Side-chain replacements in a minibinder against a HAD-IA family hydrolase

The target was a HAD-IA family hydrolase from Spirochaetales, possibly a single domain of the full protein. Its site was a largely helical, hydrophobic surface bordered by charged residues.

Target sequence: MAIKAVAFDLDGTFYPYSRIFSISLFLALCHPWFIFQFSRVRKEIRSICPIDNFRELQAELLAERLAITRESAKEAIERIIYDKFENLFRLMKPFPHLRVALEELKGEGCKLAVLSDFPVKRKLSYLGLDGLWDYTLSSEETNYLKPNREPFLKIVKTLKVDPGEILFVGDRYHYDVVGARQVGMKTAHFTRIAEVNGLADFTFNSYKDFFELVNNI

Starting minibinder of 91 residues: GDDDDEELFLKLLGATNENDNSEEILELFFEIVKVFFKKKGLMTEEMKEELEKALKAFEKKKGRDEYDNFAELFEFVLEFQYKYYMKKKKQ

Predicted structure:
């Protein structure tokens, strides 16, 4: 197999993206100003360079938008995003055949990784996918969100695999496919509707035959 | 309180948990918004008309990448809340 490692996005790739938007809608209705400004901060921060400490900058930007202290903003982000939002993932089930596909790849000696813009370990536990991963990374740990190069380069460095032998799988074309291609990774776009003139190495919408798709790259 | 709102959300989410029909999910989003504003006693005829118009506009987007369109729906809901709930409280 030409591919030696497979790295995955989590949200929308391991379970339906519509379910993430349902949770986000619920939070927006419960915490309207907070979620509105937090979404703006997350968008703004993608274009800021350099960043010394992601979580401190995120809190500072939100504090300015809400006219509260940085400490209060940091505490609110922890409670609403990193705890409340994360806890609602207990309601999610993974896509059919995902676990079988992951076990097949691992049995062939592929390294497996996750890269998400949010924390990953609690979500993987809720999905019953503990113990499969050679590396799990929240892009925040690199100080930069997708599609910035830094999270993808961290995957490459940690797995110690040539980028051209890493397949990155994600549902967001611009964050996942474009982001991974920037560092020379192969790409799979998980979607029911193919990108017109898309640059992914393949597009798929079910994990049932995923091992064979990877093996044929 | 927050617990009552979470329980309502869980019931609505559970009703669609086994169904990936994007049209049904879109209708669920608008139903959650309507229930939220009715529960707060804020629903007006202007708001009902705006929600109906928005639902029809988003239904016309079926056949596109419906999951990519949810970001627009999320933005609509945030702006709707600002217009009818948050802006008035800031006066």
């Amino acid at each position: 197999m030409a591919i030696k490692a497979v790295a995955f996005d989590l949200d929308g790739t391991f379970y339906p993206y519509s379910r993430i938007f349902s949770i986000s809608l619920f939070l927006a209705l419960c915490h309207p100003w907070f979620i509105f400004q937090f979404s703006r901060v997350r968008k703004e921060i993608r274009s800021i360079c350099p960043i010394d400490n992601f979580r401190e900058l995120q809190a500072e930007l939100l504090a300015e938008r809400l006219a509260i202290t940085r400490e209060s903003a940091k505490e609110a982000i922890e409670r609403i995003i990193y705890d409340k939002f994360e806890n609602l993932f207990r309601l999610m089930k993974p896509f059919p055949h995902l676990r079988v596909a992951l076990e097949e790849l691992k049995g062939e000696g592929c390294k497996l990784a996750v890269l998400s813009d949010f924390p990953v370990k609690r979500k993987l536990s809720y999905l019953g996918l503990d113990g499969l991963w050679d590396y799990t990374l929240s892009s925040e740990e690199t100080n930069y969100l997708k599609p910035n190069r830094e999270p993808f380069l961290k995957i490459v460095k940690t797995l110690k695999v040539d980028p051209g032998e890493i397949l990155f799988v994600g549902d967001r074309y611009h964050y996942d496919v474009v982001g991974a291609r920037q560092v020379g990774m192969k790409t799979a776009h998980f979607t029911r509707i193919a990108e017109v003139n898309g640059l992914a190495d393949f597009t798929f919408n079910s994990y049932k035959d995923f091992f064979e798709l990877v093996n044929n790259i | 309180g927050d617990d009552d709102d979470e329980e309502l959300f869980l019931k609505l989410l559970g009703a669609t948990n086994e169904n990936d029909n994007s049209e049904e999910i879109l209708e669920l989003f608008f139903e959650i918004v309507k229930v939220f504003f009715k529960k707060k006693g804020l629903m007006t005829e202007e708001m009902k008309e705006e929600l109906e118009k928005a639902l029809k506009a988003f239904e016309k987007k079926k056949g596109r990448d419906e999951y990519d369109n949810f970001a627009e729906l999320f933005e609509f809901v945030l702006e709707f809340q600002y217009k009818y709930y948050m802006k008035k409280k800031k006066q």

The site included target residues between Y17 and R40, a second stretch from N87 to K93, and loops carrying D11, D171 and R172. All structures were predicted, and effects were judged from computed interface scores, not from experiments. Each mutant was built on and compared with the working design, the best sequence at that point.

1. Y67R with F74M was far superior to the starting design by the score and became the working design. Arginine kept the tyrosine's contact with target Y17 and added a salt bridge to D171, despite the nearby positive charge of R172. The flexible methionine lay against target F21, S24 and A28, exchanging I35 for L25. Either charge pairing or a closer fit could have produced the gain.

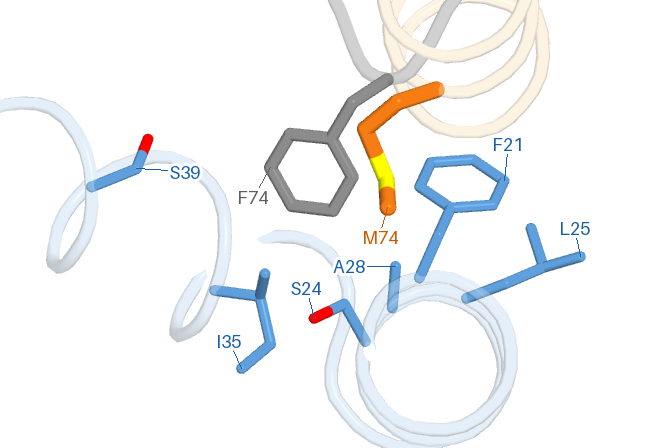
F74M, with the old side chain in gray, the new in orange, and target F21, S24, L25, A28, I35 and S39 in blue. Here and below, any dashes link polar atoms that lie close in one sampled model; only those that persist from model to model count as bonds in the text.

2. E23D and Y82F left the score about level and were not retained. Binder position 23 had no stable contact with either acid in place, while position 82 lost its contact with target W33. That contact appeared dispensable, although small shifts elsewhere may have compensated.

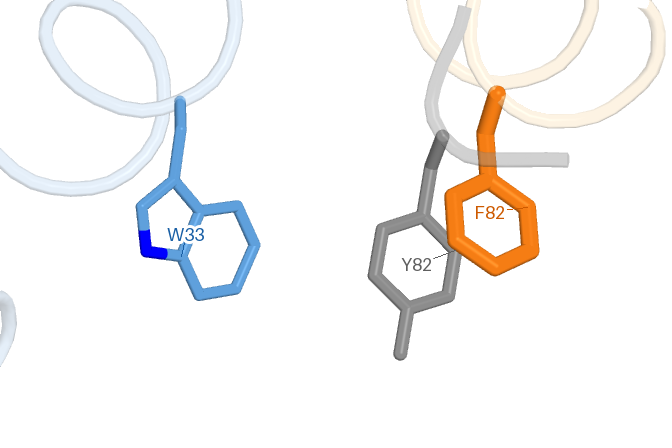
Y82F, shown with target W33.

3. The mutant carrying E6T and Q81W was far inferior by the score. Threonine touched target F26 but gave up the glutamate's salt bridge to R90 and its contact with L88. Tryptophan rested on target L29 and P32 without the glutamine's hydrogen bond to the A28 backbone. Either lost polar interaction might have been responsible.

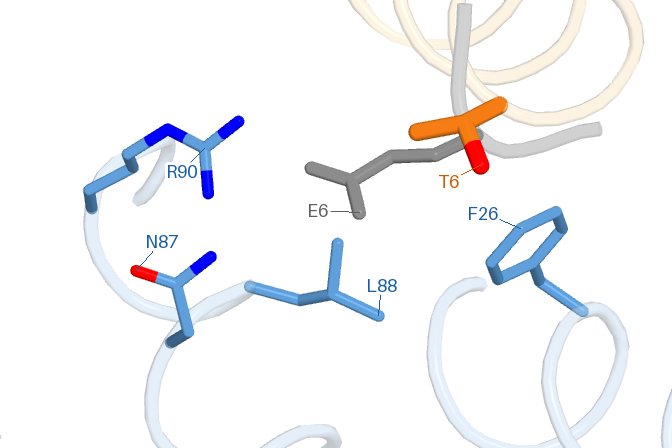
E6T among target F26, N87, L88 and R90.

4. Together, L10R, I25V, F36I and F70L proved far inferior. Arginine still touched target L91 but brought a positive charge near R90, and the shorter valine no longer reached S18. Binder positions 36 and 70 kept their partners with smaller side chains. Repulsion and reduced packing were both plausible costs.

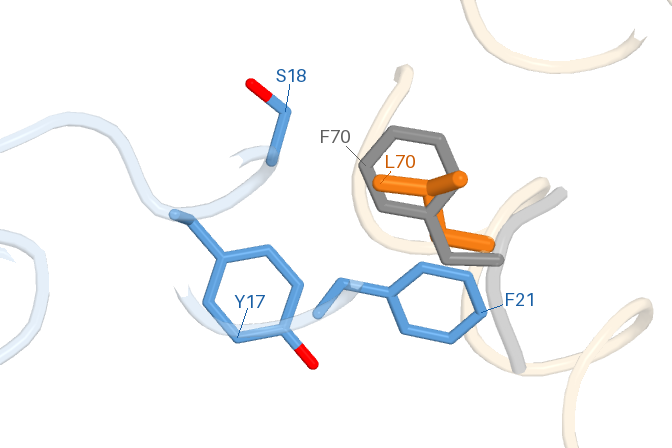
F70L beside target Y17, S18 and F21.

5. L10R, F36Y, D65N and F70L gave a mutant inferior by the score. Tyrosine formed a hydrogen bond to the backbone of target L29 but left F26, and asparagine lost a marginal contact with target I193. Binder positions 10 and 70 retained their packing partners. L10R and F70L had now shared two losses, but their effects could not be separated.

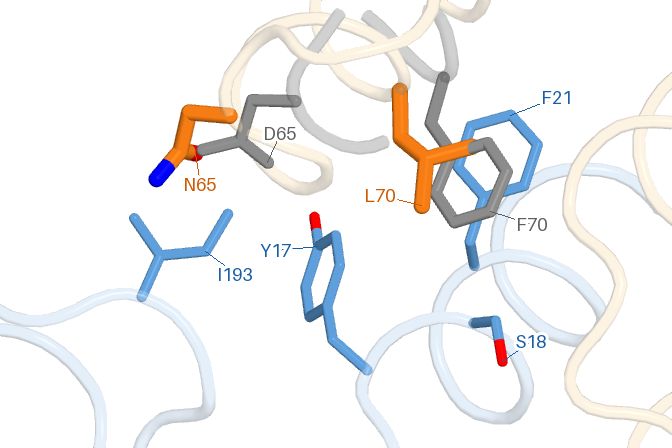
F70L and D65N with target Y17, S18, F21 and I193.

6. By the score, L10W with L78V was far inferior. Tryptophan added target L88 to the existing L91 contact, whereas valine kept target P32 and F36 but lost A28. The small, branched valine may have underfilled this hydrophobic patch and suited the helix less well, although the bulk at binder position 10 could also have contributed.

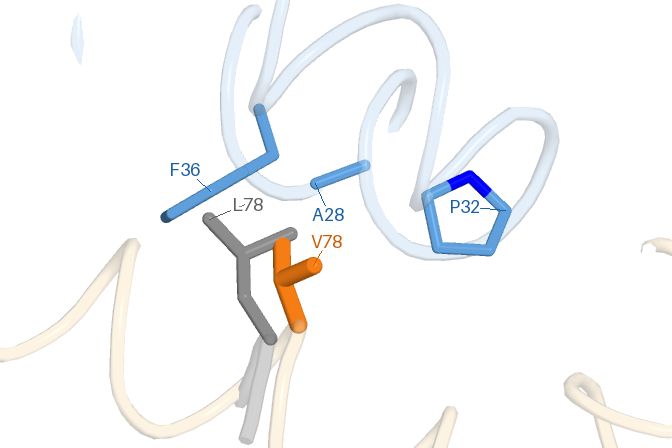
L78V near target A28, P32 and F36.

7. Two serine replacements, D5S and T16S, were far inferior to the working design. Binder position 5 nearly lost target F26. Position 16, previously only grazing target R19, now lay against S18 and R19 and hydrogen-bonded to S22. These gains did not explain the result; contacts lost elsewhere, including binder E6 with target L88, may have mattered more.

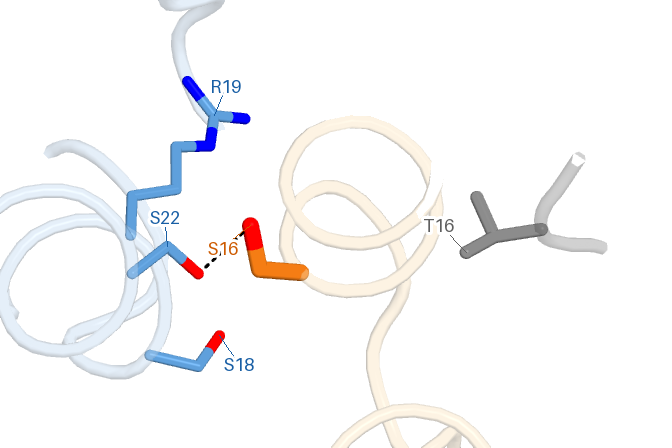
T16S with target S18, R19 and S22, the old binder superimposed on the new pose.

8. F29L combined with D65R was inferior by the score. Binder F29 had spanned target S18, F21, S22 and L25, and leucine fell short of S18. Arginine made fuller contact with target I193 than aspartate had. The pattern suggested, without isolating it, a benefit from the broad aromatic ring at position 29.

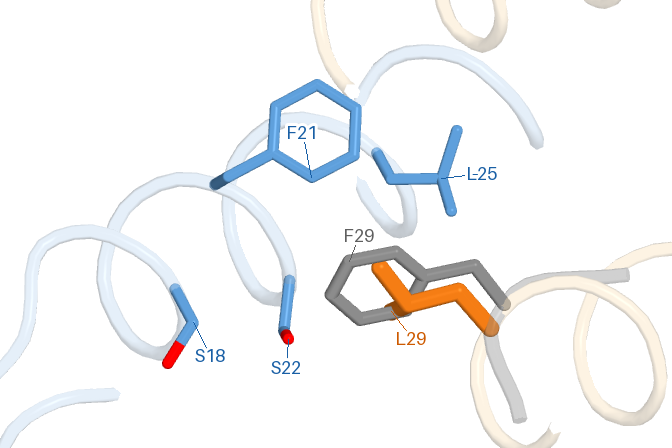
F29L facing target S18, F21, S22 and L25.

9. T16I, F70Y, L78W and Y82F were jointly superior by the score, and all four entered the working design. Isoleucine turned a glancing contact with target R19 into packing and a backbone hydrogen bond. Tyrosine kept target Y17, S18 and F21. Tryptophan exchanged target A28 for W33 while retaining P32 and F36, as binder position 82 released W33. A large ring plausibly suited this aromatic patch, though no single replacement could be credited.

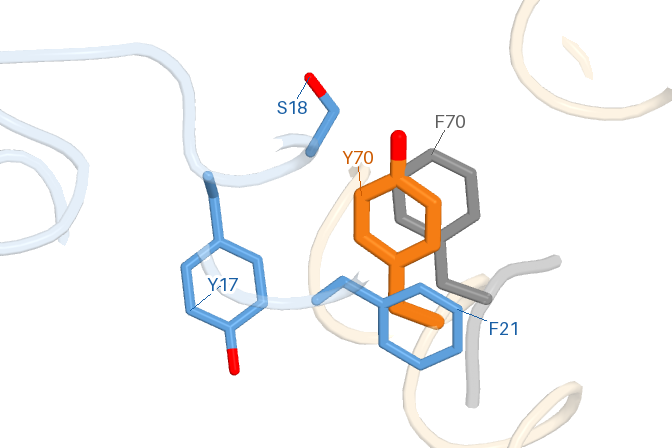
F70Y beside target Y17, S18 and F21.

10. With L13K and F36L, the design was far inferior. Lysine lost the leucine's contact with target L91, while binder position 36 still met target L29. The binder also shifted on the surface, and its L10 left L91 too. A charge at a hydrophobic contact was the likelier cause.

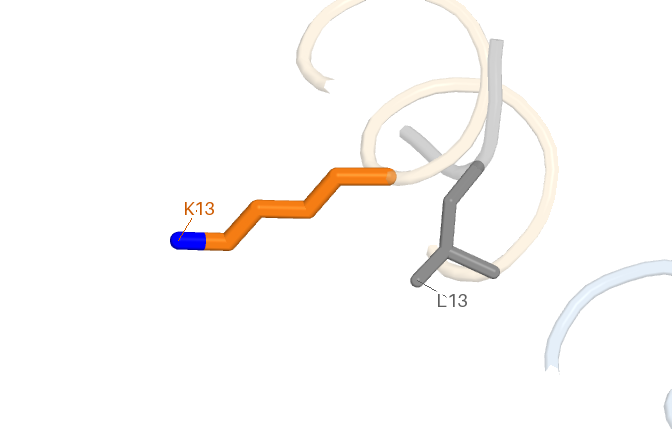
L13K, with the old binder superimposed on the new pose and no target residue near enough to draw.

11. The combination of I25K, F29L, I32Q and G63R scored as inferior. Lysine settled against target S18, glutamine kept L25 and added hydrogen bonds to S22, and arginine made no lasting contact where glycine had brushed I193. Leucine at binder position 29 again failed to reach target S18, consistent with a preference for phenylalanine there.

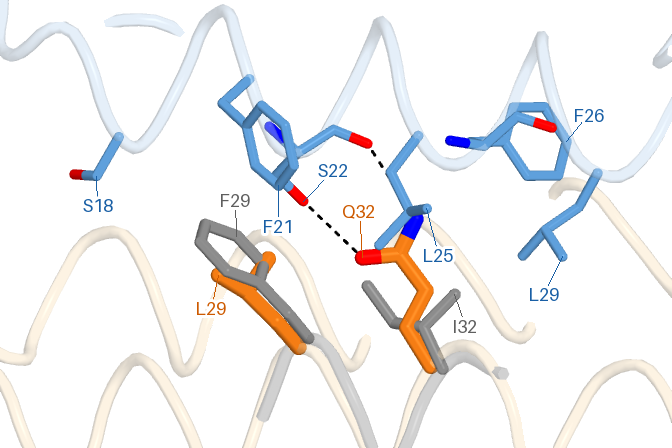
F29L and I32Q with target S18, F21, S22, L25, F26 and L29.

12. D5L with N17Y was far inferior by the score. Binder position 5 remained at the fringe of target F26. Tyrosine kept the backbone hydrogen bond to target R19 and lay against K93, but lost the asparagine's other bond to R19 and its bond to the L91 backbone. An amide can donate and accept hydrogen bonds in a geometry that the ring probably could not reproduce.

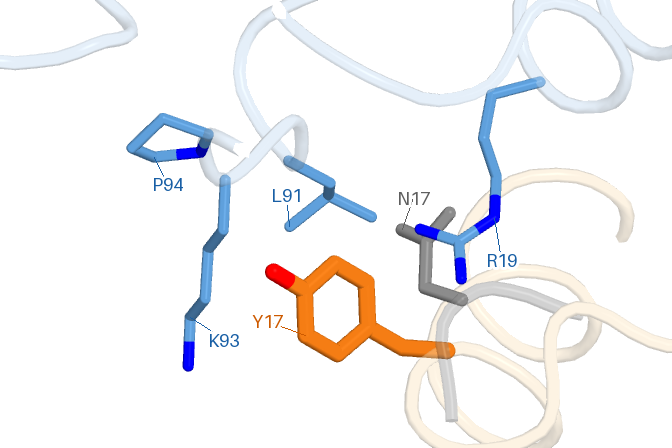
N17Y among target R19, L91, K93 and P94.

13. Introducing E66Q, R67E, V77A and M86I produced a far inferior mutant. Glutamate at binder position 67 paired with target R172 but forfeited the D171 salt bridge, the Y17 contact and a hydrogen bond to the D11 backbone. Alanine lost target L25, isoleucine lost W33, and binder position 66 stayed peripheral. The new salt bridge evidently did not offset these changes.

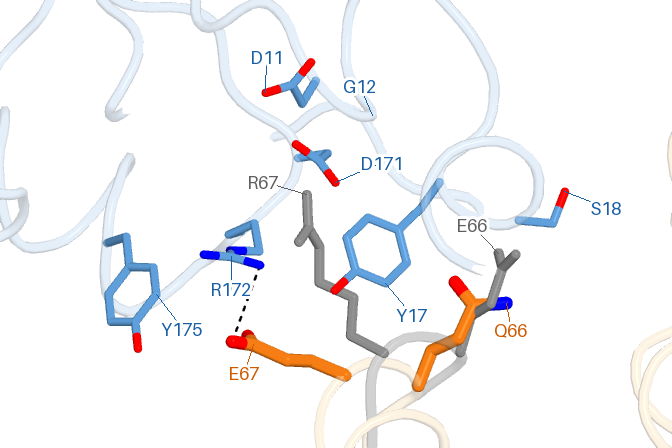
R67E and E66Q with target D11, Y17, S18, D171 and R172.

14. F9Y and L10V were roughly equivalent to the working design by the score and were not adopted. Tyrosine kept target F26 but lost S22, I23 and L88, while valine still touched L91. New salt bridges, from binder D20 to target R19 and from binder E66 to target R192, may have balanced the lost packing.

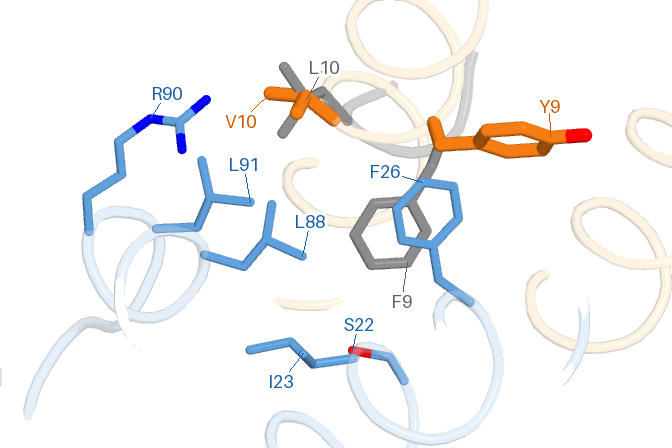
F9Y and L10V with target S22, I23, F26, L88, R90 and L91.

15. The pair D5F and R67M was far inferior by the score. Phenylalanine made fuller contact with target F26, although binder E6 lost its salt bridge to target R90. Methionine retained only target Y17 among the arginine's partners, suggesting that a long side chain without the charge and hydrogen bond donors was insufficient.

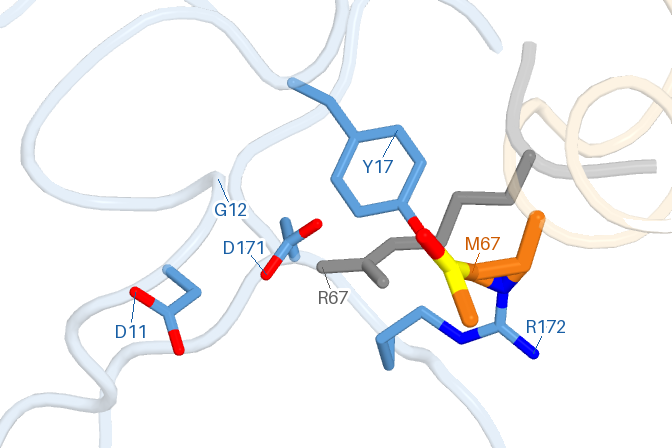
R67M near target D11, G12, Y17, D171 and R172.

16. The pair L13F and N17Q was superior by the score and was carried forward. Where leucine had touched only target L91, phenylalanine also reached R19, I23 and M92. Glutamine preserved the asparagine's hydrogen bonds, added one to the backbone of target K93, and lay against M92 and K93. Both extended the reach of their position while keeping its chemical character, which may explain their joint gain.

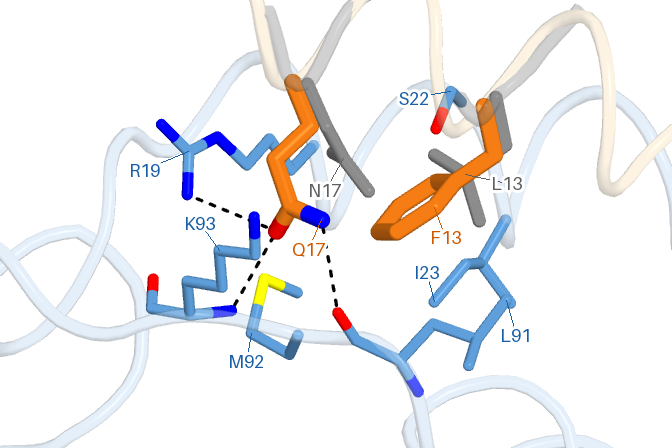
N17Q and L13F with target R19, S22, I23, L91, M92 and K93.

17. F9A together with R67E was far inferior to the working design. Alanine kept target F26 but lost S22 and I23. Glutamate again paired with target R172, yet sat near the like charge of D171 and no longer engaged D11 or Y17. Lost hydrophobic surface and charge reversal probably both contributed.

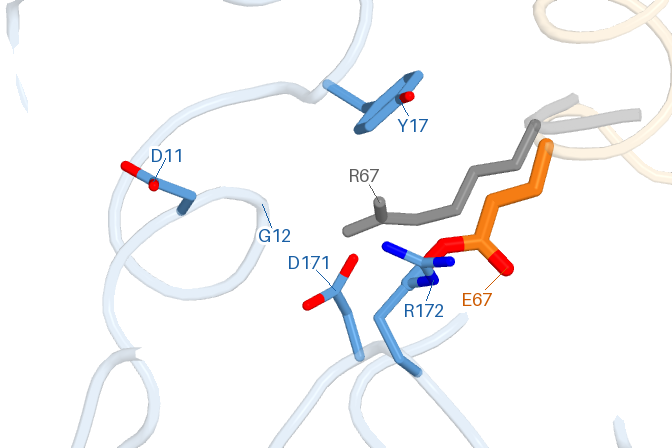
R67E near target D11, G12, Y17, D171 and R172.

18. S22I with Q81M made no appreciable difference to the score, so the working design stood. Binder position 22 had no stable target contact before or after. Methionine kept the glutamine's contacts with target L29 and P32 but not its hydrogen bond to the A28 backbone. That bond therefore seemed dispensable, which pointed to E6T or the tryptophan's bulk as the cost in mutant 3.

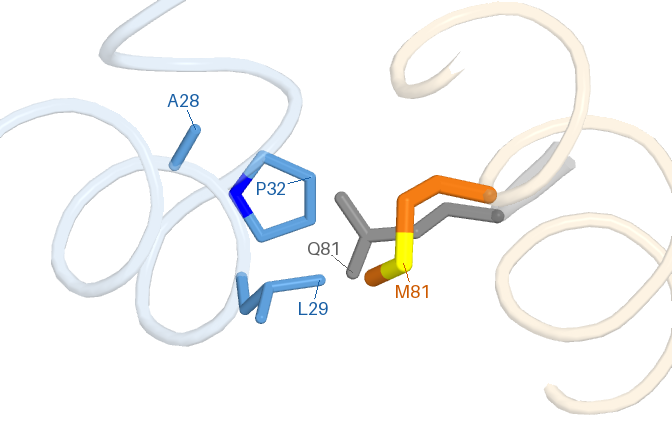
Q81M beside target A28, L29 and P32.

The best design overall was mutant 16, which carried L13F, T16I, N17Q, Y67R, F70Y, F74M, L78W and Y82F. It was far superior to the start by the score, and its interface was predicted with confidence.

Final sequence: GDDDDEELFLKLFGAIQENDNSEEILELFFEIVKVFFKKKGLMTEEMKEELEKALKAFEKKKGRDERDNYAELMEFVWEFQFKYYMKKKKQ

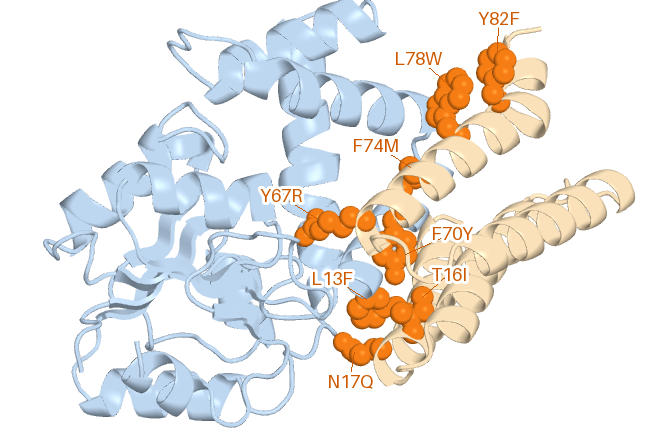
The final complex, with the target in pale blue, the binder in pale orange, and side chains that differ from the start as orange spheres.

Against this target, the predictions favored a broad hydrophobic face with specific polar contacts at its edges, although the role of each position was inferred from replacements made in groups. At the center, binder F29, Y70 and M74 covered the target helix around F21, with I32, V33 and V77 against target L25. Large aromatic residues were favored on either side: binder F13 between target I23, L91 and M92, and binder W78 against target P32, W33 and F36. At the edges, the preferred designs had arginine at binder position 67 for target D171 and the D11 backbone, glutamine at 17 for target R19 and the L91 and K93 backbone, and glutamate at 6 for target R90.

The predictions disfavored combinations that put positive charge at binder position 10 or 13, neutralized or reversed the charge at 67, replaced the amide at 17 with a ring, or shortened the hydrophobic side chains at 9, 29, 70, 77 or 78. They tolerated tyrosine at 9, valine at 10 and methionine at 81, without apparent benefit.